Q: What is the target, and where does the binder sit on it?

A: It is a bacterial enzyme, 4-hydroxy-4-methyl-2-oxoglutarate aldolase. The site is a patch of helices and adjoining loops, against which a 63-residue minibinder lays two helices. All structures and outcomes here are computed predictions, with nothing measured in a lab.

Q: The target sequence is: MPPQPTADLCDERPDAQVCDPVLSAFGGTAAFSGRIATVTVTEDNALVRAVLERPGEGRVLVVDGGGNERCAFFGGGLAAVAAGSGWAGVVVNGAVRDVAEMADQPVGVRALAVYPRRGAGGDRGREGGTCRFAGVTFREGEWLVADADGVVVLPVSP

The starting binder is: DRMNERERRATAFYARRARRLPPDEAVEELERAIEAARRNGNSRGYIRELQRVLRQAKREAAQ

Co-folded model of the target and the binder:
């Protein structure tokens, strides 16, 4: 079932955080929601892959790439991993690639930009904790809802 | 048990990618995907389909 519309959530939940309109939509699922998991990385998608290989449980992974739009942190391969593992979607503070391949997978994707080159790799990231970008604070265990009108974060499930 | 829709779309990706990758790289990718699928408790159909693609990649790596 699609989630409750973000516009309705904004009307009903005064504590909803609304992402700045800087995230573009990708992937094969236009509307999605789930409990937030976070990962912070510098120019590496190895940790992103490792996390996505675990049971998704319908969650949304927030990938904080530091806003680096010259490095793809997610793409077609990771979309297939996310689909196979049961993730609802991914929100990326950075770039993604493989737009057509991502669209073939039933996961939702939000990102700052499209860039065809992956990062060089080799740096360790951090799982968990709090990420802040697009004017929103993303905390593990809170809820993310995305649709055509935007992305919102709620402290409790909608 | 049978693959669900998410699993079907993921296996389609792995099959297409295996045809584009060097055979040794396709083997590595598929072995990793199968290991993840076992740990996640994916359907037997999903694991069997990934194993089918892996066997084909191994045949090509042996040529």

How do they meet?

A: On the binder's first helix, Arg6, Arg9, Ala10 and Phe13 lie against the target, while Arg16 and Arg20 form salt bridges with the target's Asp104 and Glu101. The second helix contributes Arg32, Ala36 and Asn40 around target Glu53. In a binder loop, Asn42 hydrogen-bonds to the backbone of target Gly84.

Q: Take that as the baseline, meaning the best design so far. What does glutamate in place of the binder's Arg32 do?

A: It underperforms badly in silico. The arginine forms a salt bridge with target Glu53 and rests against both that residue and the like-charged target Arg49. The variant has no reliable pose, but an acid facing Glu53 would plausibly turn attraction into repulsion.

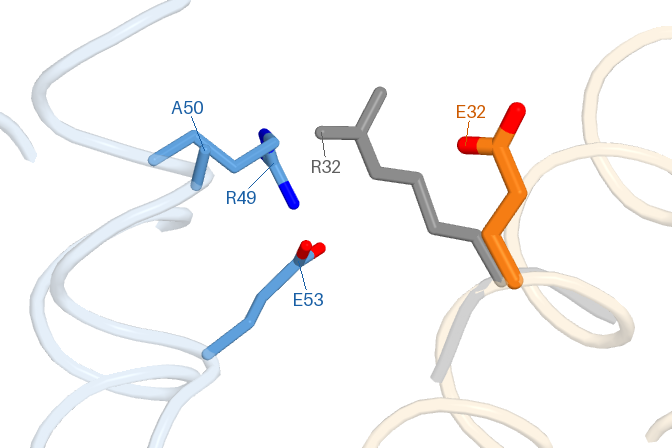
Glutamate (orange) in place of Arg32 (gray), overlaid on the baseline pose, with target Arg49, Ala50 and Glu53 in blue. Dashes in these pictures mark polar contacts in a single prediction; the text goes by what most predictions agree on, which may be fewer bonds.

Q: And histidine in place of Arg32?

A: This also underperforms by a wide margin, and the binder's placement becomes uncertain. Histidine is shorter than arginine and mostly neutral, so it probably cannot sustain the salt bridge to target Glu53.

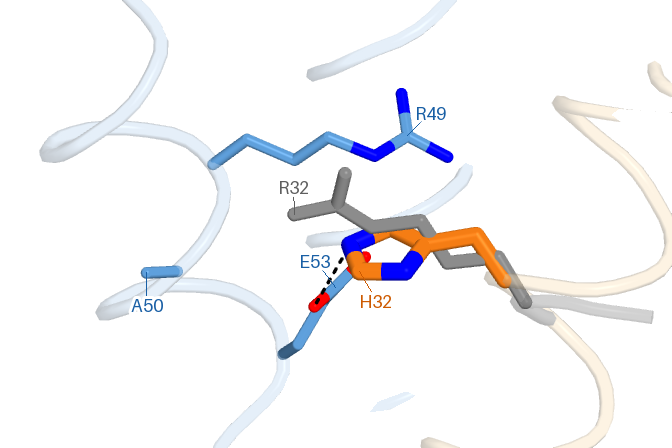
Histidine in place of Arg32, with target Arg49, Ala50 and Glu53.

Q: What about glutamine in place of Glu29, on the same helix?

A: The variant heavily underperforms the baseline. Glu29 only grazes target Arg49, and the variant has no dependable pose, so contacts hardly explain so large a drop. Glutamine keeps the shape but removes the charge, which suggests an electrostatic role.

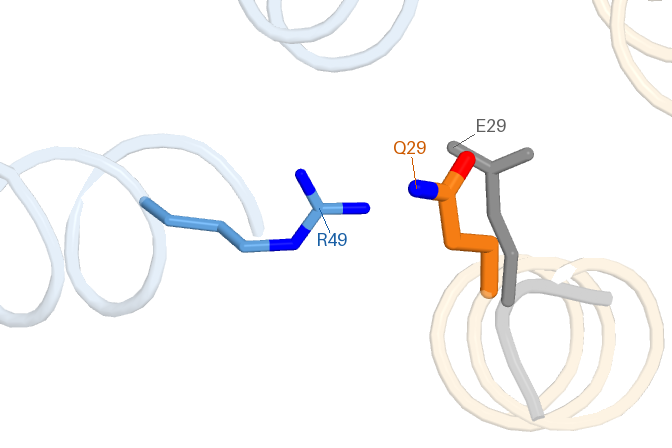
Glutamine in place of Glu29, with target Arg49.

Q: How does glutamine in place of Asn40 fare?

A: It underperforms in silico. From the second helix, Asn40 hydrogen-bonds to the target's Ser85 and Glu53 backbone while nestling against its Arg54 and Pro55. The variant cannot be placed with confidence; its extra methylene may push the amide past those partners.

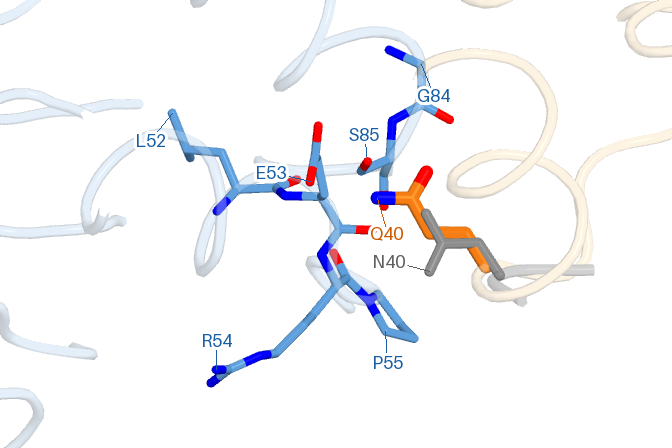
Glutamine in place of Asn40, overlaid on the baseline pose, with target residues including Glu53, Arg54, Pro55 and Ser85.

Q: On the first helix, what comes of phenylalanine in place of Arg6?

A: That swap underperforms severely. Arg6 hydrogen-bonds to the backbone of target Trp87 and Pro106 and leans on the proline. No trustworthy pose emerges with phenylalanine, and one possibility is that a rigid, bulky ring fits poorly here.

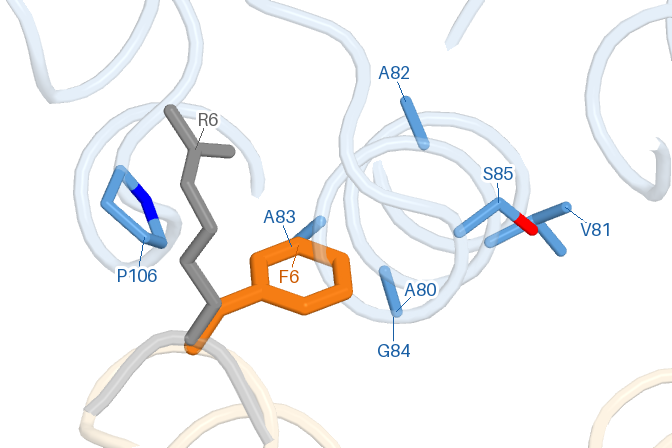
Phenylalanine in place of Arg6, overlaid on the baseline pose, with target Ala80 through Ser85 and Pro106.

Q: What happens with valine in place of Arg32?

A: In silico it underperforms greatly, leaving the binding mode unresolved. Valine has neither the reach nor the charge to pair with target Glu53 as arginine does, and its branched shape is generally less suited to a helix. Either could contribute.

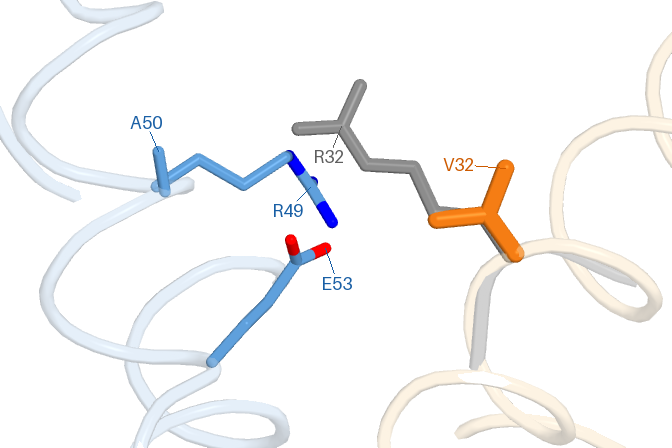
Valine in place of Arg32, overlaid on the baseline pose, with target Arg49, Ala50 and Glu53.

Q: And asparagine in place of Ala36?

A: It underperforms, so the starting design remains the baseline. Alanine's methyl group, on the second helix, sits against target Glu53. The new contacts are uncertain, but a larger polar group may lack room there.

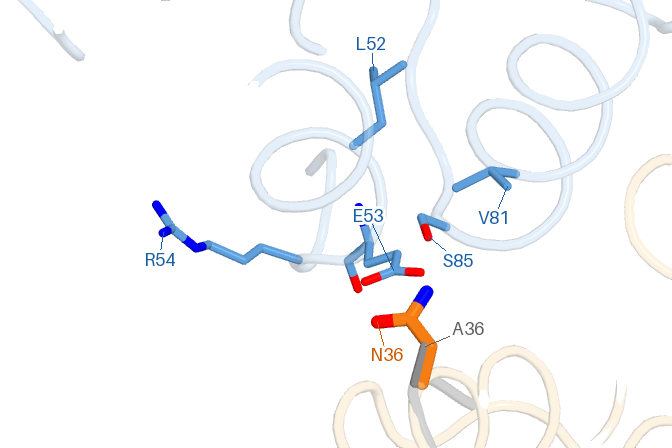
Asparagine in place of Ala36, overlaid on the baseline pose, with target residues including Glu53, Val81 and Ser85.

Q: What does phenylalanine in place of Tyr14 do?

A: It outperforms the baseline in silico and is carried forward. Both rings, on the first helix, only brush target Ala80 and Val81. Elsewhere, binder Glu29 gains a salt bridge with target Arg49. Removing the hydroxyl may suit those nonpolar neighbours or subtly resettle the helices, though the local contacts do not establish a cause.

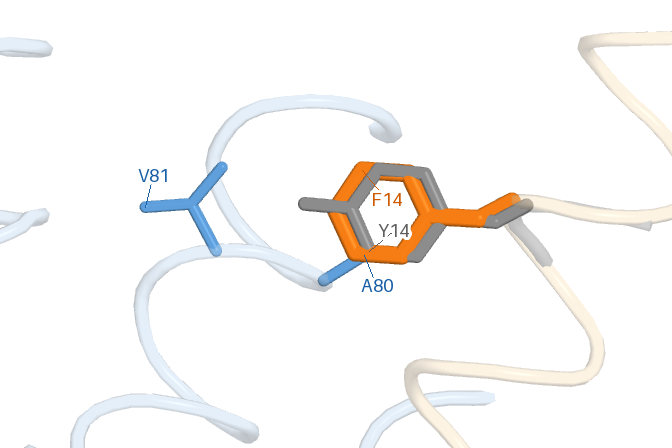
Phenylalanine in place of Tyr14, with target Ala80 and Val81.

Q: On this new baseline, how does histidine in place of Arg32 do?

A: Again it underperforms sharply, without a credible pose. The baseline's arginine still pairs with target Glu53, and having Phe14 in the binder does not appear to make that pairing dispensable.

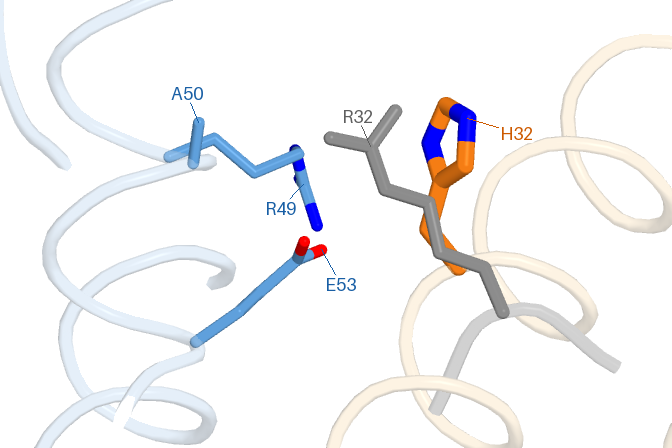
Histidine in place of Arg32, beside target Arg49, Ala50 and Glu53.

Q: What about methionine in place of Phe14?

A: The variant underperforms by a long way and cannot be positioned reliably. The ring's faint contact with target Ala80 and Val81 does not account for that. Perhaps it supports the binder's own packing in a way that flexible methionine cannot.

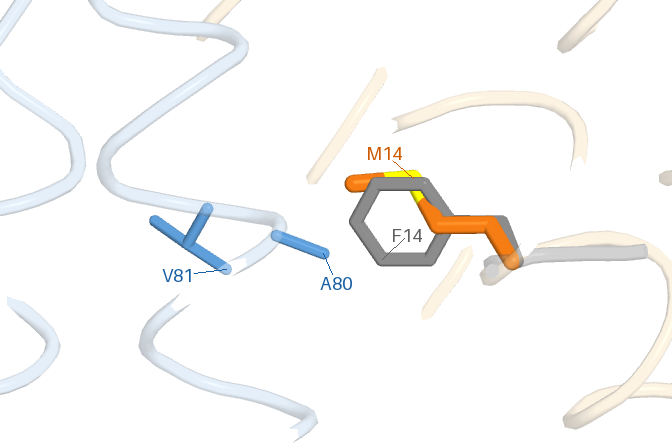
Methionine in place of Phe14, with target Ala80 and Val81.

Q: And methionine in place of Asn40?

A: It strongly underperforms in silico, and its pose is in doubt. Methionine cannot reproduce the amide's hydrogen bonds to the target's Ser85 and Glu53 backbone. Taken with the glutamine variant, this suggests that the position calls for a short polar side chain.

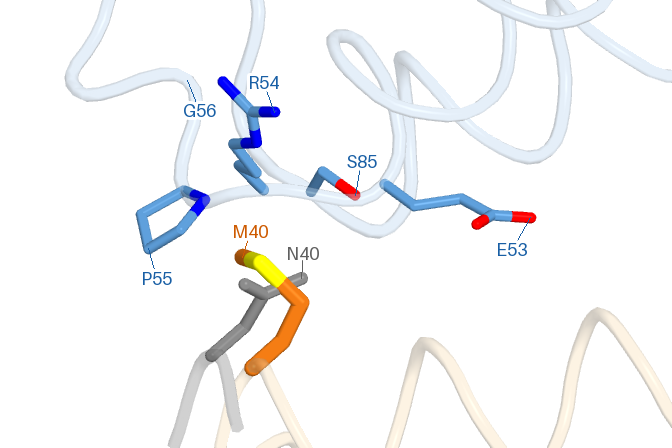
Methionine in place of Asn40, with target Glu53 through Gly56 and Ser85.

Q: How does histidine in place of Ala10 turn out?

A: This swap underperforms badly. In the baseline, this first-helix alanine lightly touches target Ala80, Gly84 and Gln105. The variant yields no clear arrangement, but a ring could well crowd a space that accommodates a methyl group.

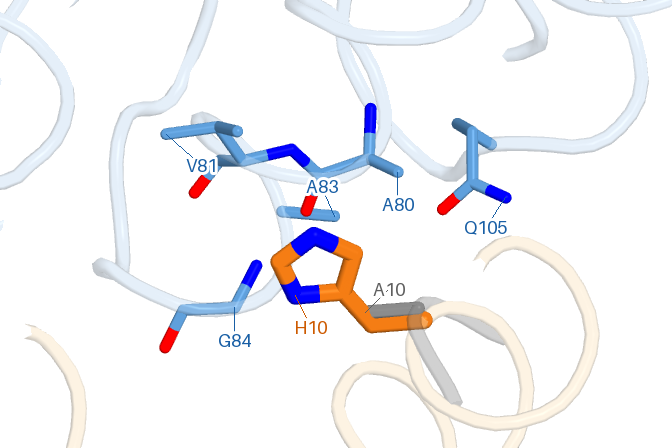
Histidine in place of Ala10, overlaid on the baseline pose, with target residues including Ala80, Gly84 and Gln105.

Q: What is predicted for tryptophan in place of Glu29?

A: It underperforms by a large margin. Glu29 now has a salt bridge with target Arg49, which a neutral indole cannot form. Tryptophan can stack against arginine in general, but no convincing pose supports that here.

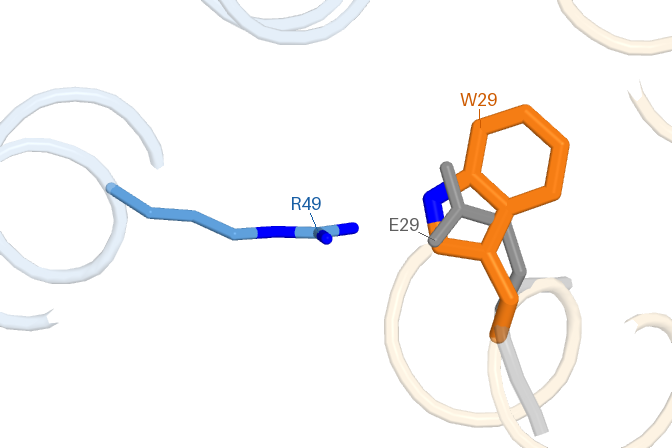
Tryptophan in place of Glu29, overlaid on the baseline pose, with target Arg49.

Q: And for histidine in place of Phe13?

A: That variant underperforms in silico. From the first helix, Phe13 covers target Gly76, Gly77 and Ala80, small residues that let a ring approach the backbone. Histidine's contacts are unclear, though a smaller, more polar ring probably covers this patch less well.

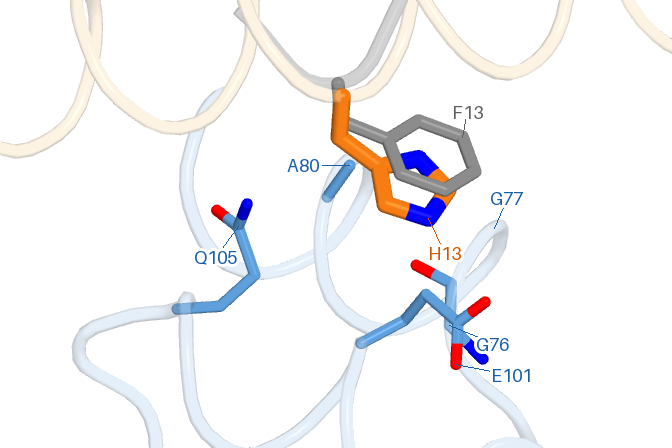
Histidine in place of Phe13, with target Gly76, Gly77, Ala80, Glu101 and Gln105.

Q: How does glutamine in place of Glu29 do on the current baseline?

A: As before, it underperforms heavily, with no secure placement. An amide can hydrogen-bond to arginine, but that seems a poor substitute for the charge pairing with target Arg49.

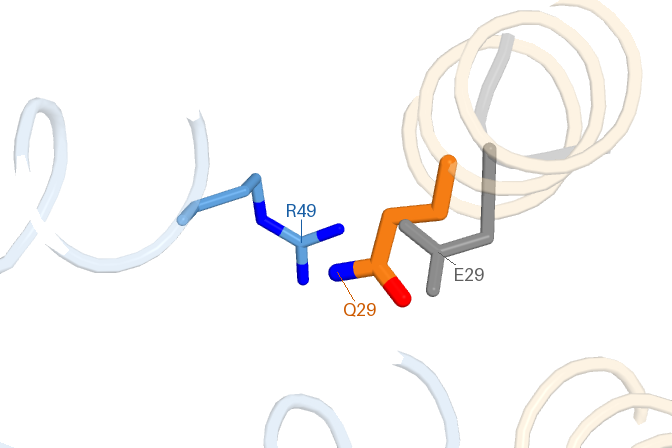
Glutamine in place of Glu29, beside target Arg49.

Q: What about alanine in place of Glu29?

A: Alanine also underperforms greatly and leaves the pose undetermined. It suits a helix but cannot form the bridge to target Arg49. Small, similar-sized and bulky replacements all fare poorly, so the missing negative charge is the likeliest common cause.

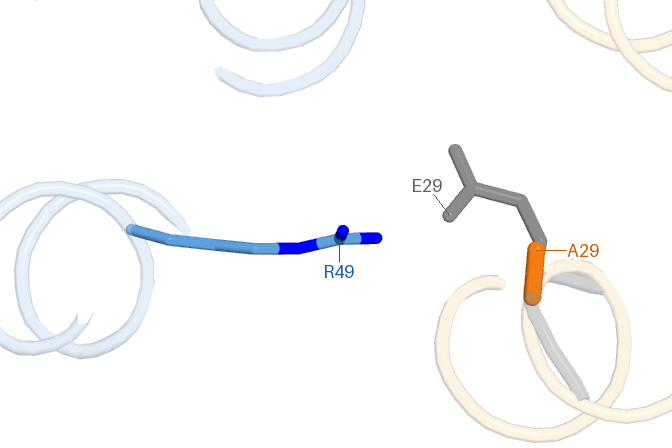
Alanine in place of Glu29, overlaid on the baseline pose, with target Arg49.

Q: What happens with alanine in place of Arg9?

A: It far outperforms the baseline in silico and is kept alongside Phe14. On the first helix, Arg9 hydrogen-bonds to the backbone of target Asp104, lies against target Pro106, and uses its own backbone to hydrogen-bond with target Gln105. Alanine gives up the Asp104 bond and retains the rest, so contacts alone do not explain the gain. A compact, helix-favoring residue may sit more easily here than a long, flexible, charged one.

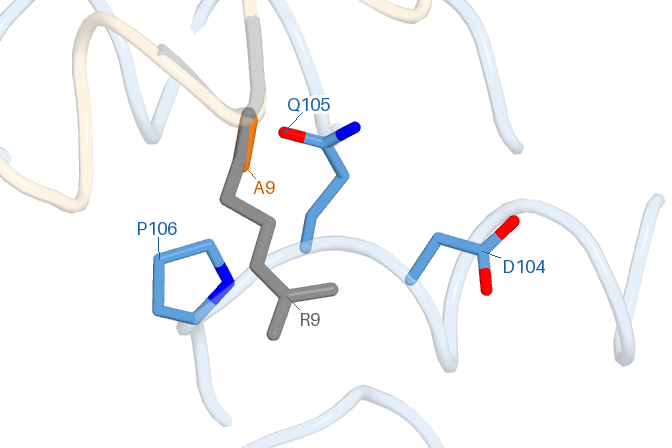
Alanine in place of Arg9, with target Asp104, Gln105 and Pro106.

Q: And glycine in place of Arg6?

A: This variant outperforms in silico and becomes the baseline. The hydrogen bonds to the backbone of target Trp87 and Pro106 disappear, and glycine merely skims target Ala83, Gly84 and Pro106. However, binder Glu5 now rests on target Pro106, and binder Ala9 on target Gln105. Removing bulk may let the helix settle closer, which would also fit the poor result with phenylalanine here.

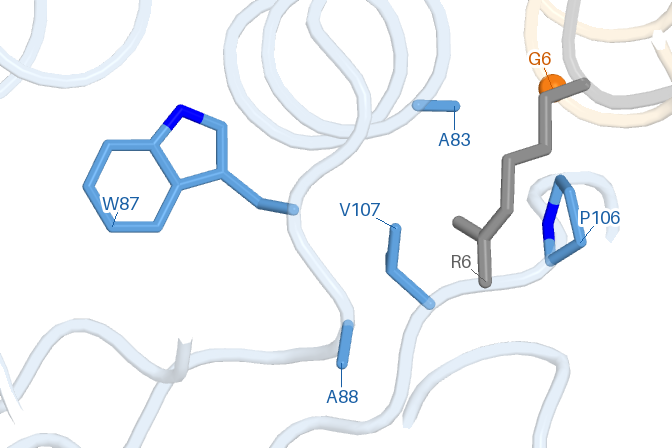
Glycine in place of Arg6, with target Ala83, Trp87, Ala88, Pro106 and Val107.

Q: How does aspartate in place of Arg32 fare?

A: It underperforms severely, so the arginine stays. The salt bridge to target Glu53 is gone, and aspartate holds no consistent contact with the target. Binder Asn40 also loses its hydrogen bond to the target's Glu53 backbone and its packing against Arg54, while gaining packing against Ser85. Repulsion from Glu53 may be shifting this stretch of the second helix.

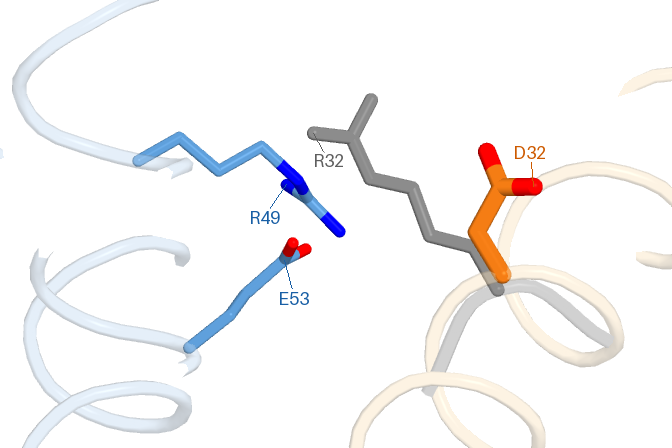
Aspartate in place of Arg32, with target Arg49 and Glu53.

Q: Which design comes out best overall?

A: The one with glycine in place of Arg6, alanine in place of Arg9 and phenylalanine in place of Tyr14. It far outperforms the start in silico, and its interface is predicted with confidence.

Its sequence is: DRMNEGERAATAFFARRARRLPPDEAVEELERAIEAARRNGNSRGYIRELQRVLRQAKREAAQ

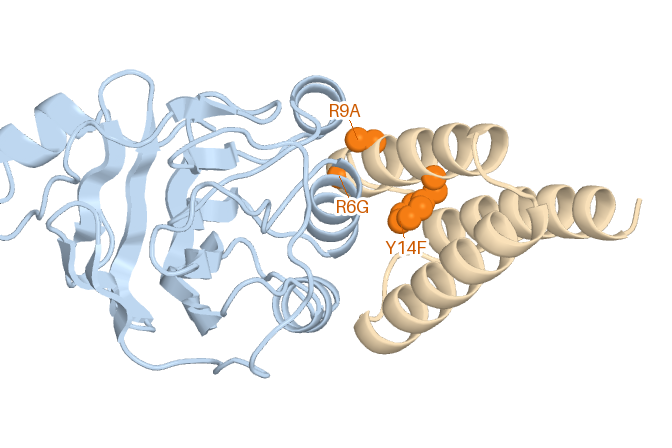
The whole final complex, with the target pale blue, the binder pale orange and the side chains that differ from the start as orange spheres.

Q: So what does this target want from a binder?

A: On the binder's first helix, the predictions favor small residues at positions 6, 9 and 10, near target Ala80, Gln105 and Pro106. They favor phenylalanine at 13, over target Gly76, Gly77 and Ala80, and also at 14, where its role may be indirect. Binder Arg16, Arg20 and Asn42 keep their polar contacts, although no variant tests them.

On the second helix, they favor arginine at 32 to pair with target Glu53, alanine at 36 to fit against it, and asparagine at 40 to hydrogen-bond with its backbone and with target Ser85. Glutamate is preferred at 29, though its salt bridge to target Arg49 is not among the final design's contacts.

The predictions argue against rings at 6 or 10, larger side chains at 36 or 40, neutral residues at 29, and acidic or shorter neutral ones at 32. They also suggest that a hydrogen bond is not always worth keeping, since the arginines at 6 and 9 both bond to the target and yet smaller residues outperform them in silico.